# Shaping a nanobody against a bacterial DUF503 protein

The target is a bacterial DUF503 domain-containing protein, possibly a single domain of it. The binding site comprises a helix, a strand and the loop joining them.

Target sequence: MIIGVRTFDLYIPGCRSLKEKRFVVKSLRDKIRSRFNVSVAEVDHHDLWQRVKIAVVVVNTSADYTNGLLDKVLQIVESERRVNIIEIQTELL

The binder is a 125-residue nanobody, which approaches the site with its CDR loops.

Starting sequence: QVQLQESGGGLVQAGGSLRLSCAASGGTSNLVLMGWFRQAPGKEREFVAASGWAGVRTYYADSVRGRFTISRDNAKNTVYLEMNSLKPEDTAVYYCAALRTPYDNEVTAEGVDFWGQGTQVTVSS

Predicted structure:
Amino acid sequence: MIIGVRTFDLYIPGCRSLKEKRFVVKSLRDKIRSRFNVSVAEVDHHDLWQRVKIAVVVVNTSADYTNGLLDKVLQIVESERRVNIIEIQTELL
Amino acid sequence: QVQLQESGGGLVQAGGSLRLSCAASGGTSNLVLMGWFRQAPGKEREFVAASGWAGVRTYYADSVRGRFTISRDNAKNTVYLEMNSLKPEDTAVYYCAALRTPYDNEVTAEGVDFWGQGTQVTVSS
């Protein structure tokens, strides 16, 4: 059993409120979940307007498949023009 | 401490191709951009190309656009520069570069946090 976890520390330039941040985060979460059977959660920076950390979690039997899926998620996150990725951490459990 | 190790430089005929590689080690989780600068003798170090995390966001100097392709493999913490249709004017020491700090629009030498030691590319006519 492989549990893949990737966290994305995101900067949101020009964001002026927690409400605006929530809209951006929801949009990104919806894009990810529409394409992949994964769990997505906001895991840090809850009170900052221009920062958010999200975690993406998947369970599978193959490390190669898990890494491939997480790389596709990374492409979606990088394509989101409203955010910049400051840091990525990846764990396979 | 982040270390950048270039490879793939060498001598090639005009019109030829080379592939440069740069492997990063030592705290790579926040390298927002990785890419390449180059410096010809007697000239200032100039930007060549850079890539975001997955190769979705890529940046090229006008002088190399359409001839060079940058890509990045996050699993190996490695950035690649495919150089095609090489010209004598491309002769330079090519330096791998990495940036931690988010930025809005421009990749400059002043914004680079880590440099490789350089690899020589020589294009003969």
């Amino acid at each position: 059993m492989i549990i893949g976890v990737r966290t994305f520390d995101l900067y949101i330039p020009g964001c002026r409120s927690l409400k605006e941040k929530r809209f951006v985060v929801k949009s990104l979460r919806d894009k990810i979940r529409s394409r992949f059977n994964v769990s997505v959660a906001e895991v840090d920076h809850h009170d900052l307007w221009q920062r958010v950390k999200i975690a993406v979690v998947v369970v599978n039997t193959s490390a190669d498949y898990t890494n491939g899926l997480l790389d596709k998620v990374l492409q979606i996150v990088e394509s989101e023009r409203r955010v910049n990725i400051i840091e990525i951490q990846t764990e396979l459990l | 401490q982040v270390q950048l190790q270039e490879s793939g430089g060498g001598l090639v005929q005009a019109g030829g191709s080379l592939r440069l590689s740069c492997a990063a080690s030592g705290g790579t989780s926040n390298l927002v951009l990785m890419g390449w600068f180059r410096q010809a003798p007697g000239k200032e170090r100039e930007f060549v190309a850079a890539s975001g995390w997955a190769g979705v966001r890529t940046y090229y100097a006008d002088s190399v656009r359409g001839r060079f392709t940058i890509s990045r493999d996050n699993a190996k913490n490695t950035v690649y520069l495919e150089m095609n249709s090489l010209k004598p004017e491309d002769t330079a020491v090519y330096y791998c570069a990495a940036l931690r700090t988010p930025y809005d629009n421009e990749v400059t030498a002043e914004g680079v946090d880590f440099w490789g030691q350089g690899t020589q590319v020589t294009v003969s006519s």

Numbering is sequential along each chain rather than by antibody convention. All structures and outcomes here are model predictions, not experimental results. Each step is compared with the parent, the best design so far.

## 1. V56M and R57Y

In CDR2, Val56 packs against the target's helix at Gln75, Glu78 and Ser79. Arg57 hydrogen-bonds to the target's Asn84 and the backbone of Glu78, Glu80 and Val83.

Our model suggests that the pair severely hinders recognition, and the parent stays. No reliable pose emerges. Tyrosine probably cannot replace arginine's several hydrogen-bond donors, although either substitution could be responsible.

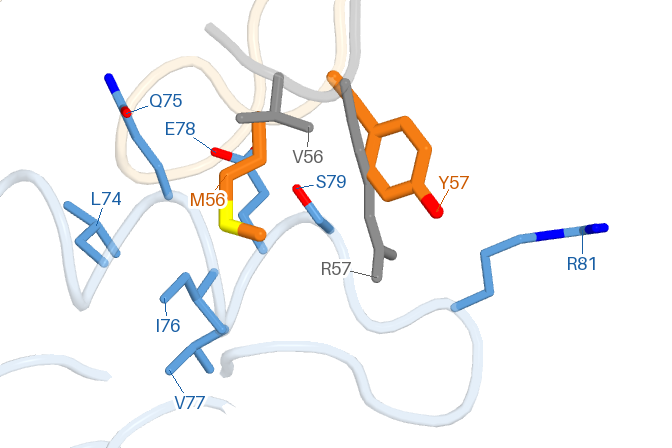
R57Y and V56M overlaid on the parent's pose near target Glu78 and Ser79, with old side chains gray, new ones orange and target residues blue. Here and below, any dashes link polar atoms that lie close in one sampled model; some don't hold up in repeat predictions, and the text doesn't count them.

## 2. G52S, W53M and V56A

Gly52 grazes target Glu78, and Val56 rests on the helix. Trp53 lies against target Leu74, Ile85, Glu87 and Ile88.

For this binder, the trio is predicted to hinder binding greatly and is dropped. The complex cannot be modelled reliably, and the three effects cannot be separated.

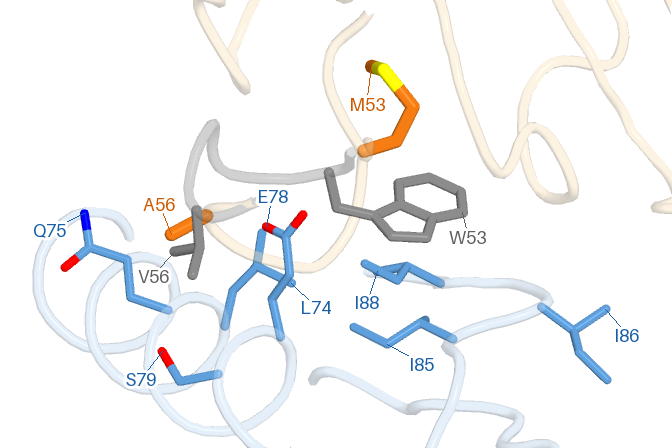
W53M and V56A overlaid on the parent's pose near target Leu74, Glu78 and Ile85.

## 3. Y103V

Tyr103, in CDR3, only brushes target Asn84.

Y103V likely makes a tighter binder, by prediction, and is carried forward. Valine makes no lasting contact, but the binder's Pro102 now packs against target Asn84. Removing the ring may let the loop settle closer.

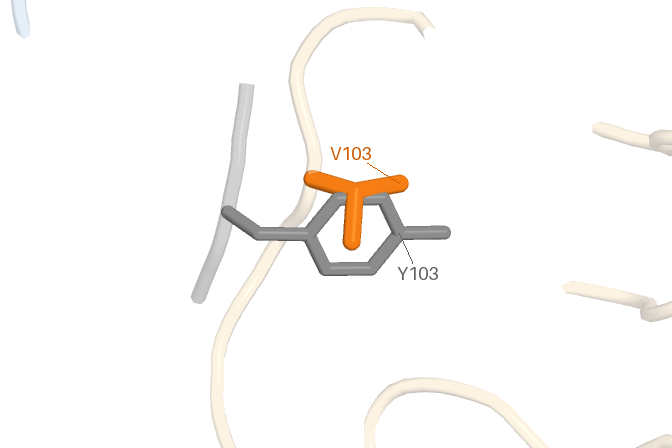
Y103V, with no target residue near enough to draw.

## 4. S29Y

In CDR1, Ser29 hydrogen-bonds to target Glu87 and pairs backbone to backbone with Ile88.

The predicted affinity is badly compromised, so Ser29 stays. Tyrosine merely skims target Ile88, and the binder's Trp53 and Pro102 also lose contacts with the strand. In this pose, the ring seems too bulky for serine's place.

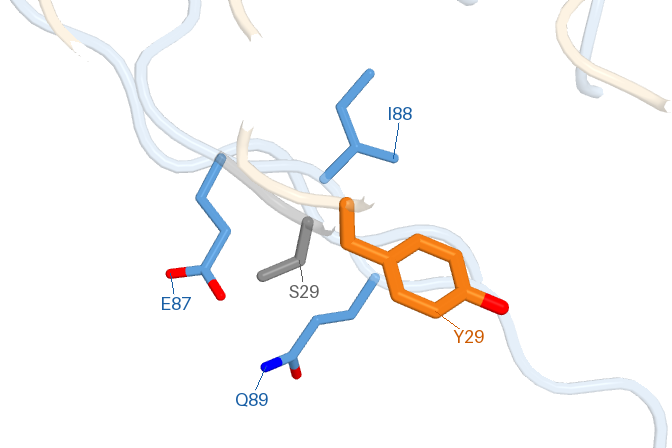
S29Y beside target Glu87, Ile88 and Gln89.

## 5. G52K, G55V and V56T

Both CDR2 glycines lightly touch target Glu78. Val56 packs on the helix and bonds to Glu78 through its backbone.

What these substitutions produce is much weaker predicted binding, and none is kept. No dependable pose results. The added side chains may crowd or distort the turn, but no single cause is isolated.

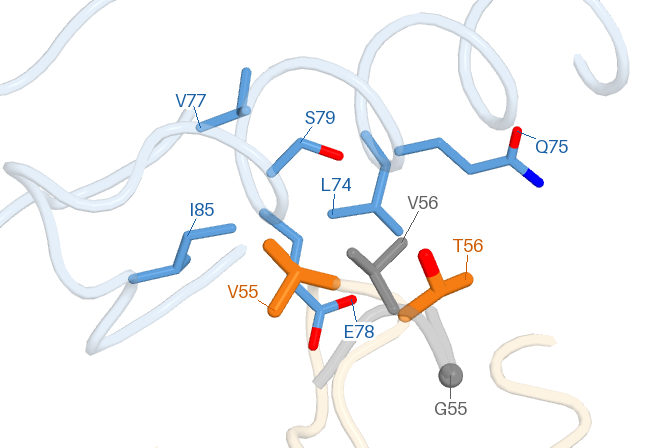
V56T and G55V overlaid on the parent's pose near target Gln75, Glu78 and Ser79.

## 6. N30G

Asn30, in CDR1, lies against target Glu87.

When introduced into this binder, N30G impairs predicted binding and is discarded. Glycine only grazes target Ile86, and the binder's Ser29 loses its backbone pairing with target Ile88. A more flexible CDR1 probably holds the strand less well.

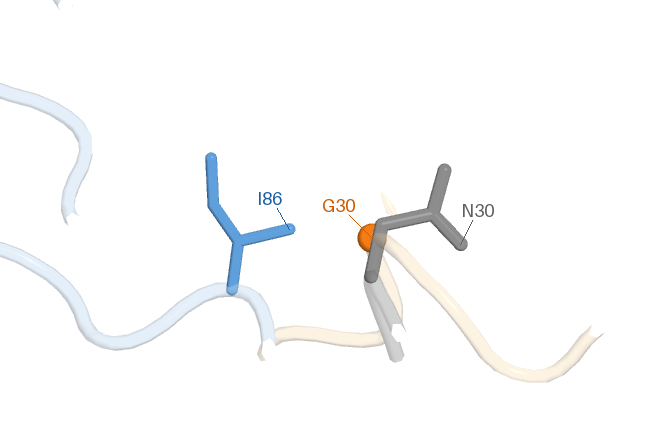
N30G near target Ile86, with the parent overlaid on the new pose.

## 7. V56Y

Val56, which touches target Gln75, Glu78 and Ser79, now changes alone.

Our model suggests that V56Y strongly hinders recognition, so valine stays. The variant has no convincing pose. A compact, branched side chain apparently fits this helix surface better than a large ring.

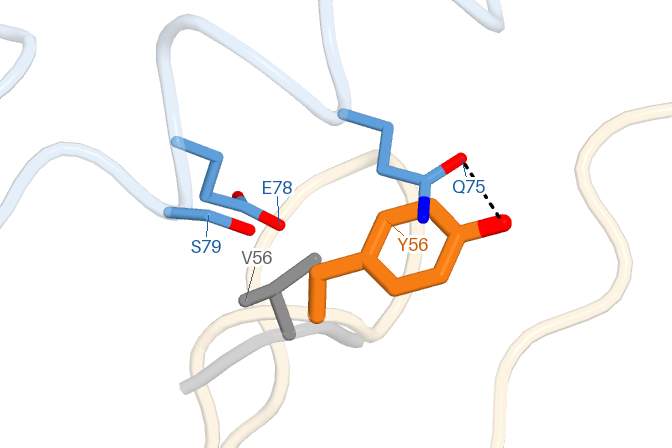
V56Y beside target Gln75, Glu78 and Ser79.

## 8. W53M, T101R and P102L

Trp53 spans the target's helix and strand. In CDR3, Thr101 makes no lasting contact, while Pro102 rests on target Asn84 and Ile86.

For this binder, the combination is predicted to help binding, and all three are carried forward. The pose shifts, and Met53 keeps only a backbone bond to target Glu78. Arg101 packs on target Ile86 and forms a salt bridge with Glu87, despite the like-charged target Arg51 nearby. Leu102, which has the backbone NH that proline lacks, pairs with the backbone of target Ile86. CDR1 moves along the strand to target Gln89 and Thr90.

The new CDR3 bonds plausibly outweigh the lost tryptophan packing, though no substitution can take sole credit.

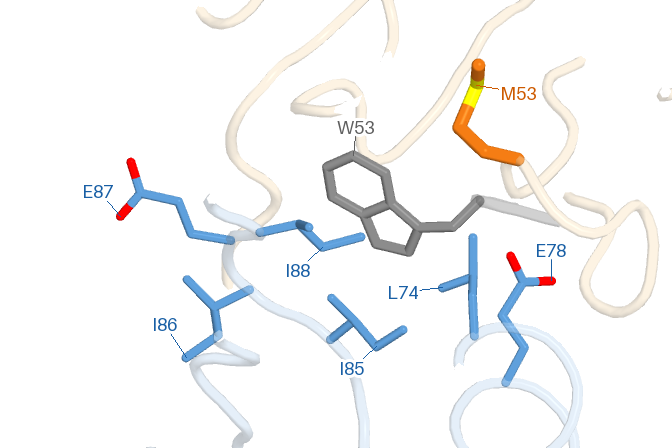
W53M among target Leu74, Glu78, Ile85 and Ile88.

## 9. N30Q, A54Q and R100M

Asn30 now hydrogen-bonds to target Gln89 and Thr90. Ala54 nestles against target Leu74, Gln75 and Glu78, while Arg100 skims the strand.

These substitutions likely make a far looser binder, by prediction, and are dropped. No trustworthy pose is found. Glutamine may be too long for either snug position, but the cause remains unresolved.

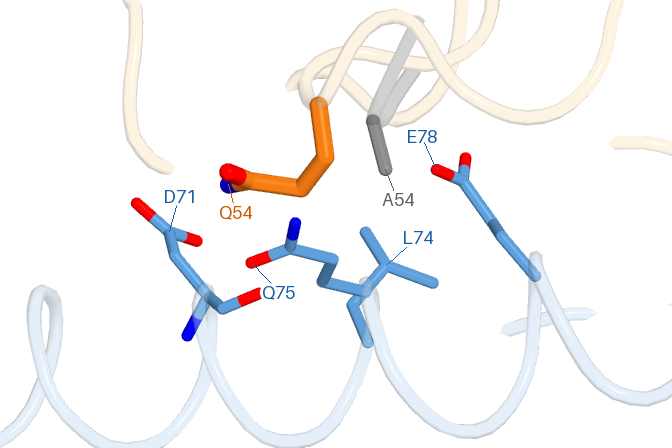
A54Q beside target Leu74, Gln75 and Glu78.

## 10. R57H

Arg57 bonds to the target's Asn84 and the backbone of Glu78, Glu80 and Val83.

The predicted affinity is severely compromised, and arginine stays. Histidine still reaches target Glu78 and Val83 but misses Glu80 and Asn84, and CDR1 loses part of its hold on target Thr90. Arginine's length and multiple donors appear necessary to span this loop.

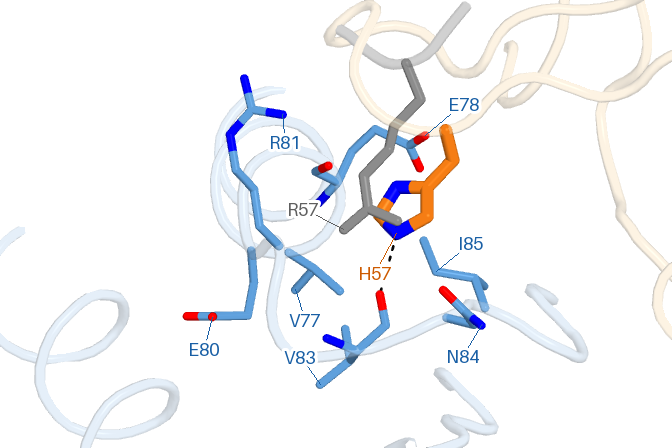
R57H near target Glu78, Glu80, Val83 and Asn84.

## 11. A54G and V56P

Ala54 and Val56 both pack on the target's helix and bond to its Glu78 through their backbones.

What the pair produces is far weaker predicted binding, so the parent stands. The pose is uncertain. Glycine removes a packing methyl group and proline a backbone donor, and either loss could matter.

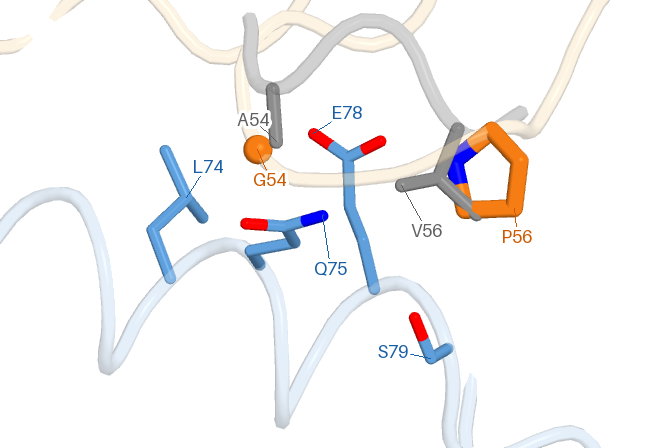
A54G and V56P overlaid on the parent's pose near target Leu74, Glu78 and Ser79.

## 12. M53W and R101L

Met53 contributes a backbone bond to target Glu78. Arg101 lies on target Ile86 and pairs with Glu87.

When introduced together, these substitutions sharply impair predicted binding and are discarded. No credible pose remains. Leucine cannot form the salt bridge, and tryptophan, though accommodated earlier, may not fit the shifted arrangement.

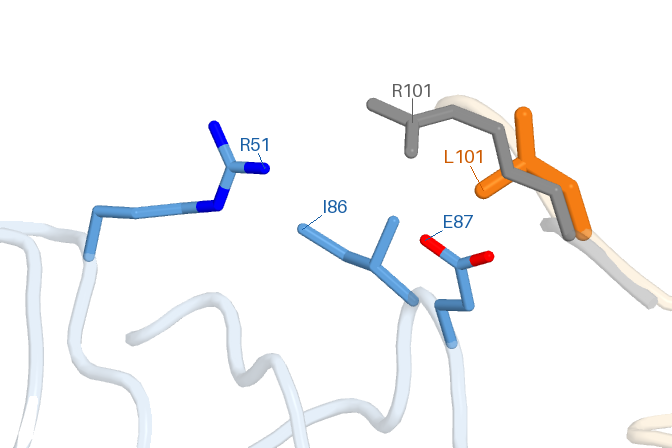
R101L near target Arg51, Ile86 and Glu87.

## 13. S29Y

In the present parent, Ser29 rests on target Thr90 and bonds to it through the backbone.

Our model suggests that S29Y leaves recognition essentially unchanged, and it is not adopted. Tyrosine preserves both contacts and also packs and hydrogen-bonds with target Asn67, without evident benefit. The contrast with step 4 suggests that the shifted pose gives this position more room.

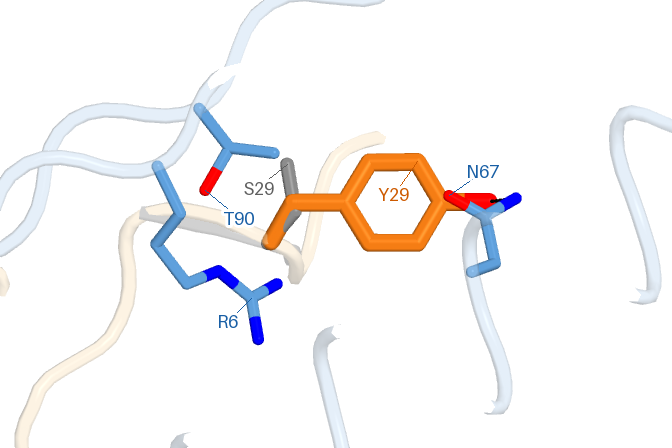
S29Y near target Arg6, Asn67 and Thr90.

## 14. S29K and G52S

Ser29 contacts target Thr90, while Gly52 only brushes target Glu78.

For this binder, the pair is predicted to help binding and is carried forward. Lys29 keeps the hold on target Thr90 and adds a salt bridge to Asp71, although target Arg6 is close. Ser52 packs against and hydrogen-bonds to target Glu78, while the binder's Arg57 gives up some contact there. Either new polar interaction could explain the gain. Both G52S and W53M appeared in step 2, so they evidently work in at least some settings.

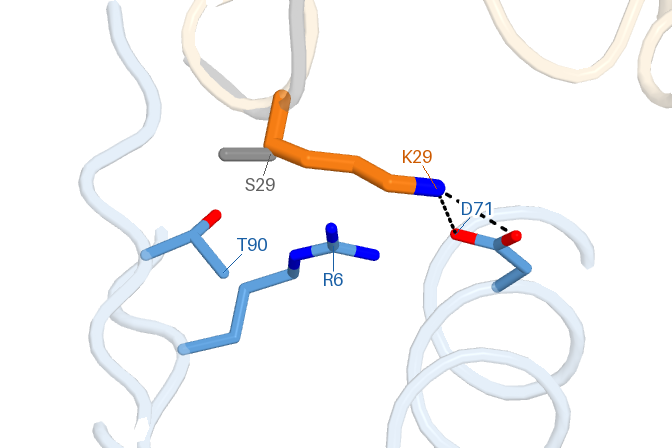
S29K near target Arg6, Asp71 and Thr90.

## 15. V56N

Val56 packs on target Glu78 and Ser79, with a backbone bond to Glu78.

V56N likely makes a much looser binder, by prediction, and is dropped. Asparagine scarcely reaches target Glu78, and the binder's Ser52 loses its packing there. Similar size seems insufficient without valine's nonpolar, branched shape.

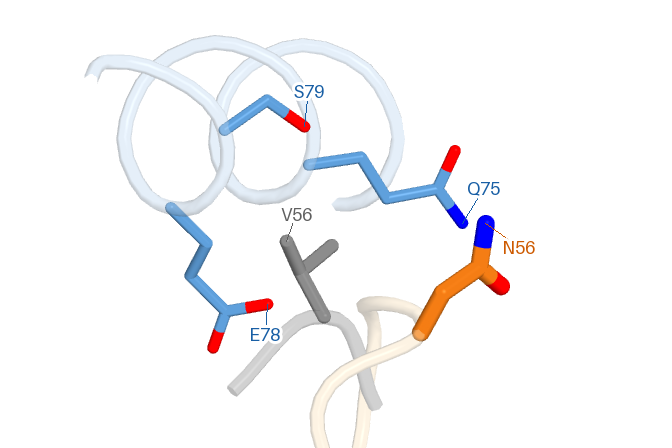
V56N beside target Gln75, Glu78 and Ser79.

## 16. K29Q and G55E

Lys29 pairs with target Asp71 and contacts Thr90. Gly55 lies at the edge of target Glu78.

The predicted affinity is heavily compromised, and neither substitution is kept. No reliable pose is obtained. Glutamine forfeits the salt bridge, while glutamate may repel target Glu78 or strain the turn.

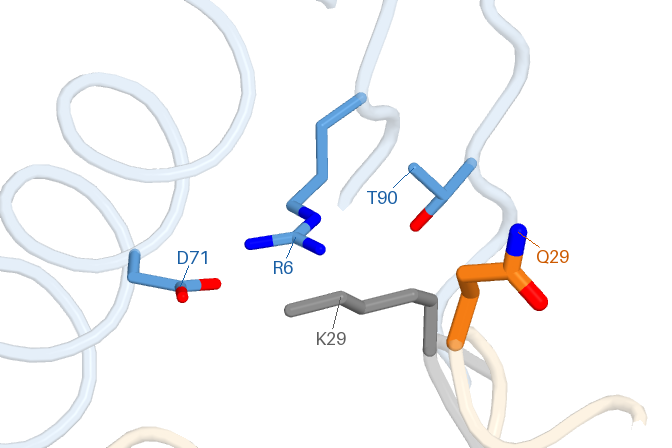
K29Q overlaid on the parent's pose near target Arg6, Asp71 and Thr90.

## The resulting design

The best design comes from step 14 and carries S29K, G52S, W53M, T101R, P102L and Y103V. It is predicted to bind far better than the starting nanobody, with a confidently modelled interface.

Final sequence: QVQLQESGGGLVQAGGSLRLSCAASGGTKNLVLMGWFRQAPGKEREFVAASSMAGVRTYYADSVRGRFTISRDNAKNTVYLEMNSLKPEDTAVYYCAALRRLVDNEVTAEGVDFWGQGTQVTVSS

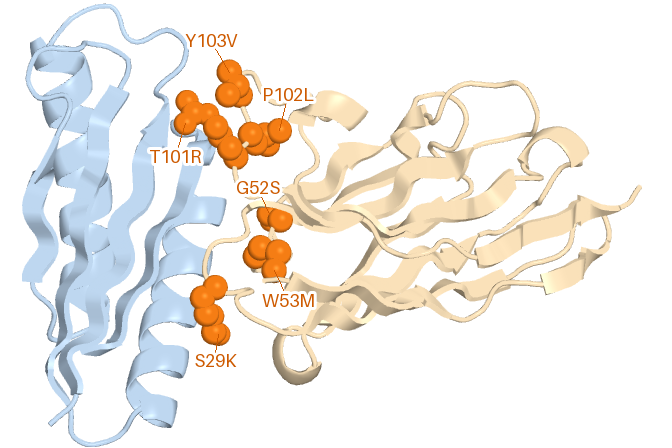
The final complex, with the target pale blue, the binder pale orange and side chains that differ from the start as orange spheres.

## What this target wants from a binder

The predictions favor a compact CDR2 gathered around target Glu78, with Ser52 offering a hydroxyl and positions 53, 54 and 56 offering backbone bonds. The binder's Ala54 and Val56 supply small nonpolar surfaces against the helix, and Arg57 spans the adjoining loop. Every variant that alters position 56 or 57 fares much worse.

Along the target's strand, the predictions favor Asn30 for hydrogen bonding, a free backbone NH at binder position 102 and valine over tyrosine at 103. Positive side chains at binder positions 29 and 101 meet target Asp71 and Glu87, although both were gained only in combination with other substitutions.

The models argue against bulky or polar replacements for Val56, a shorter donor at 57 and glycine at 30. They also suggest, less directly, avoiding larger residues at 54 and 55.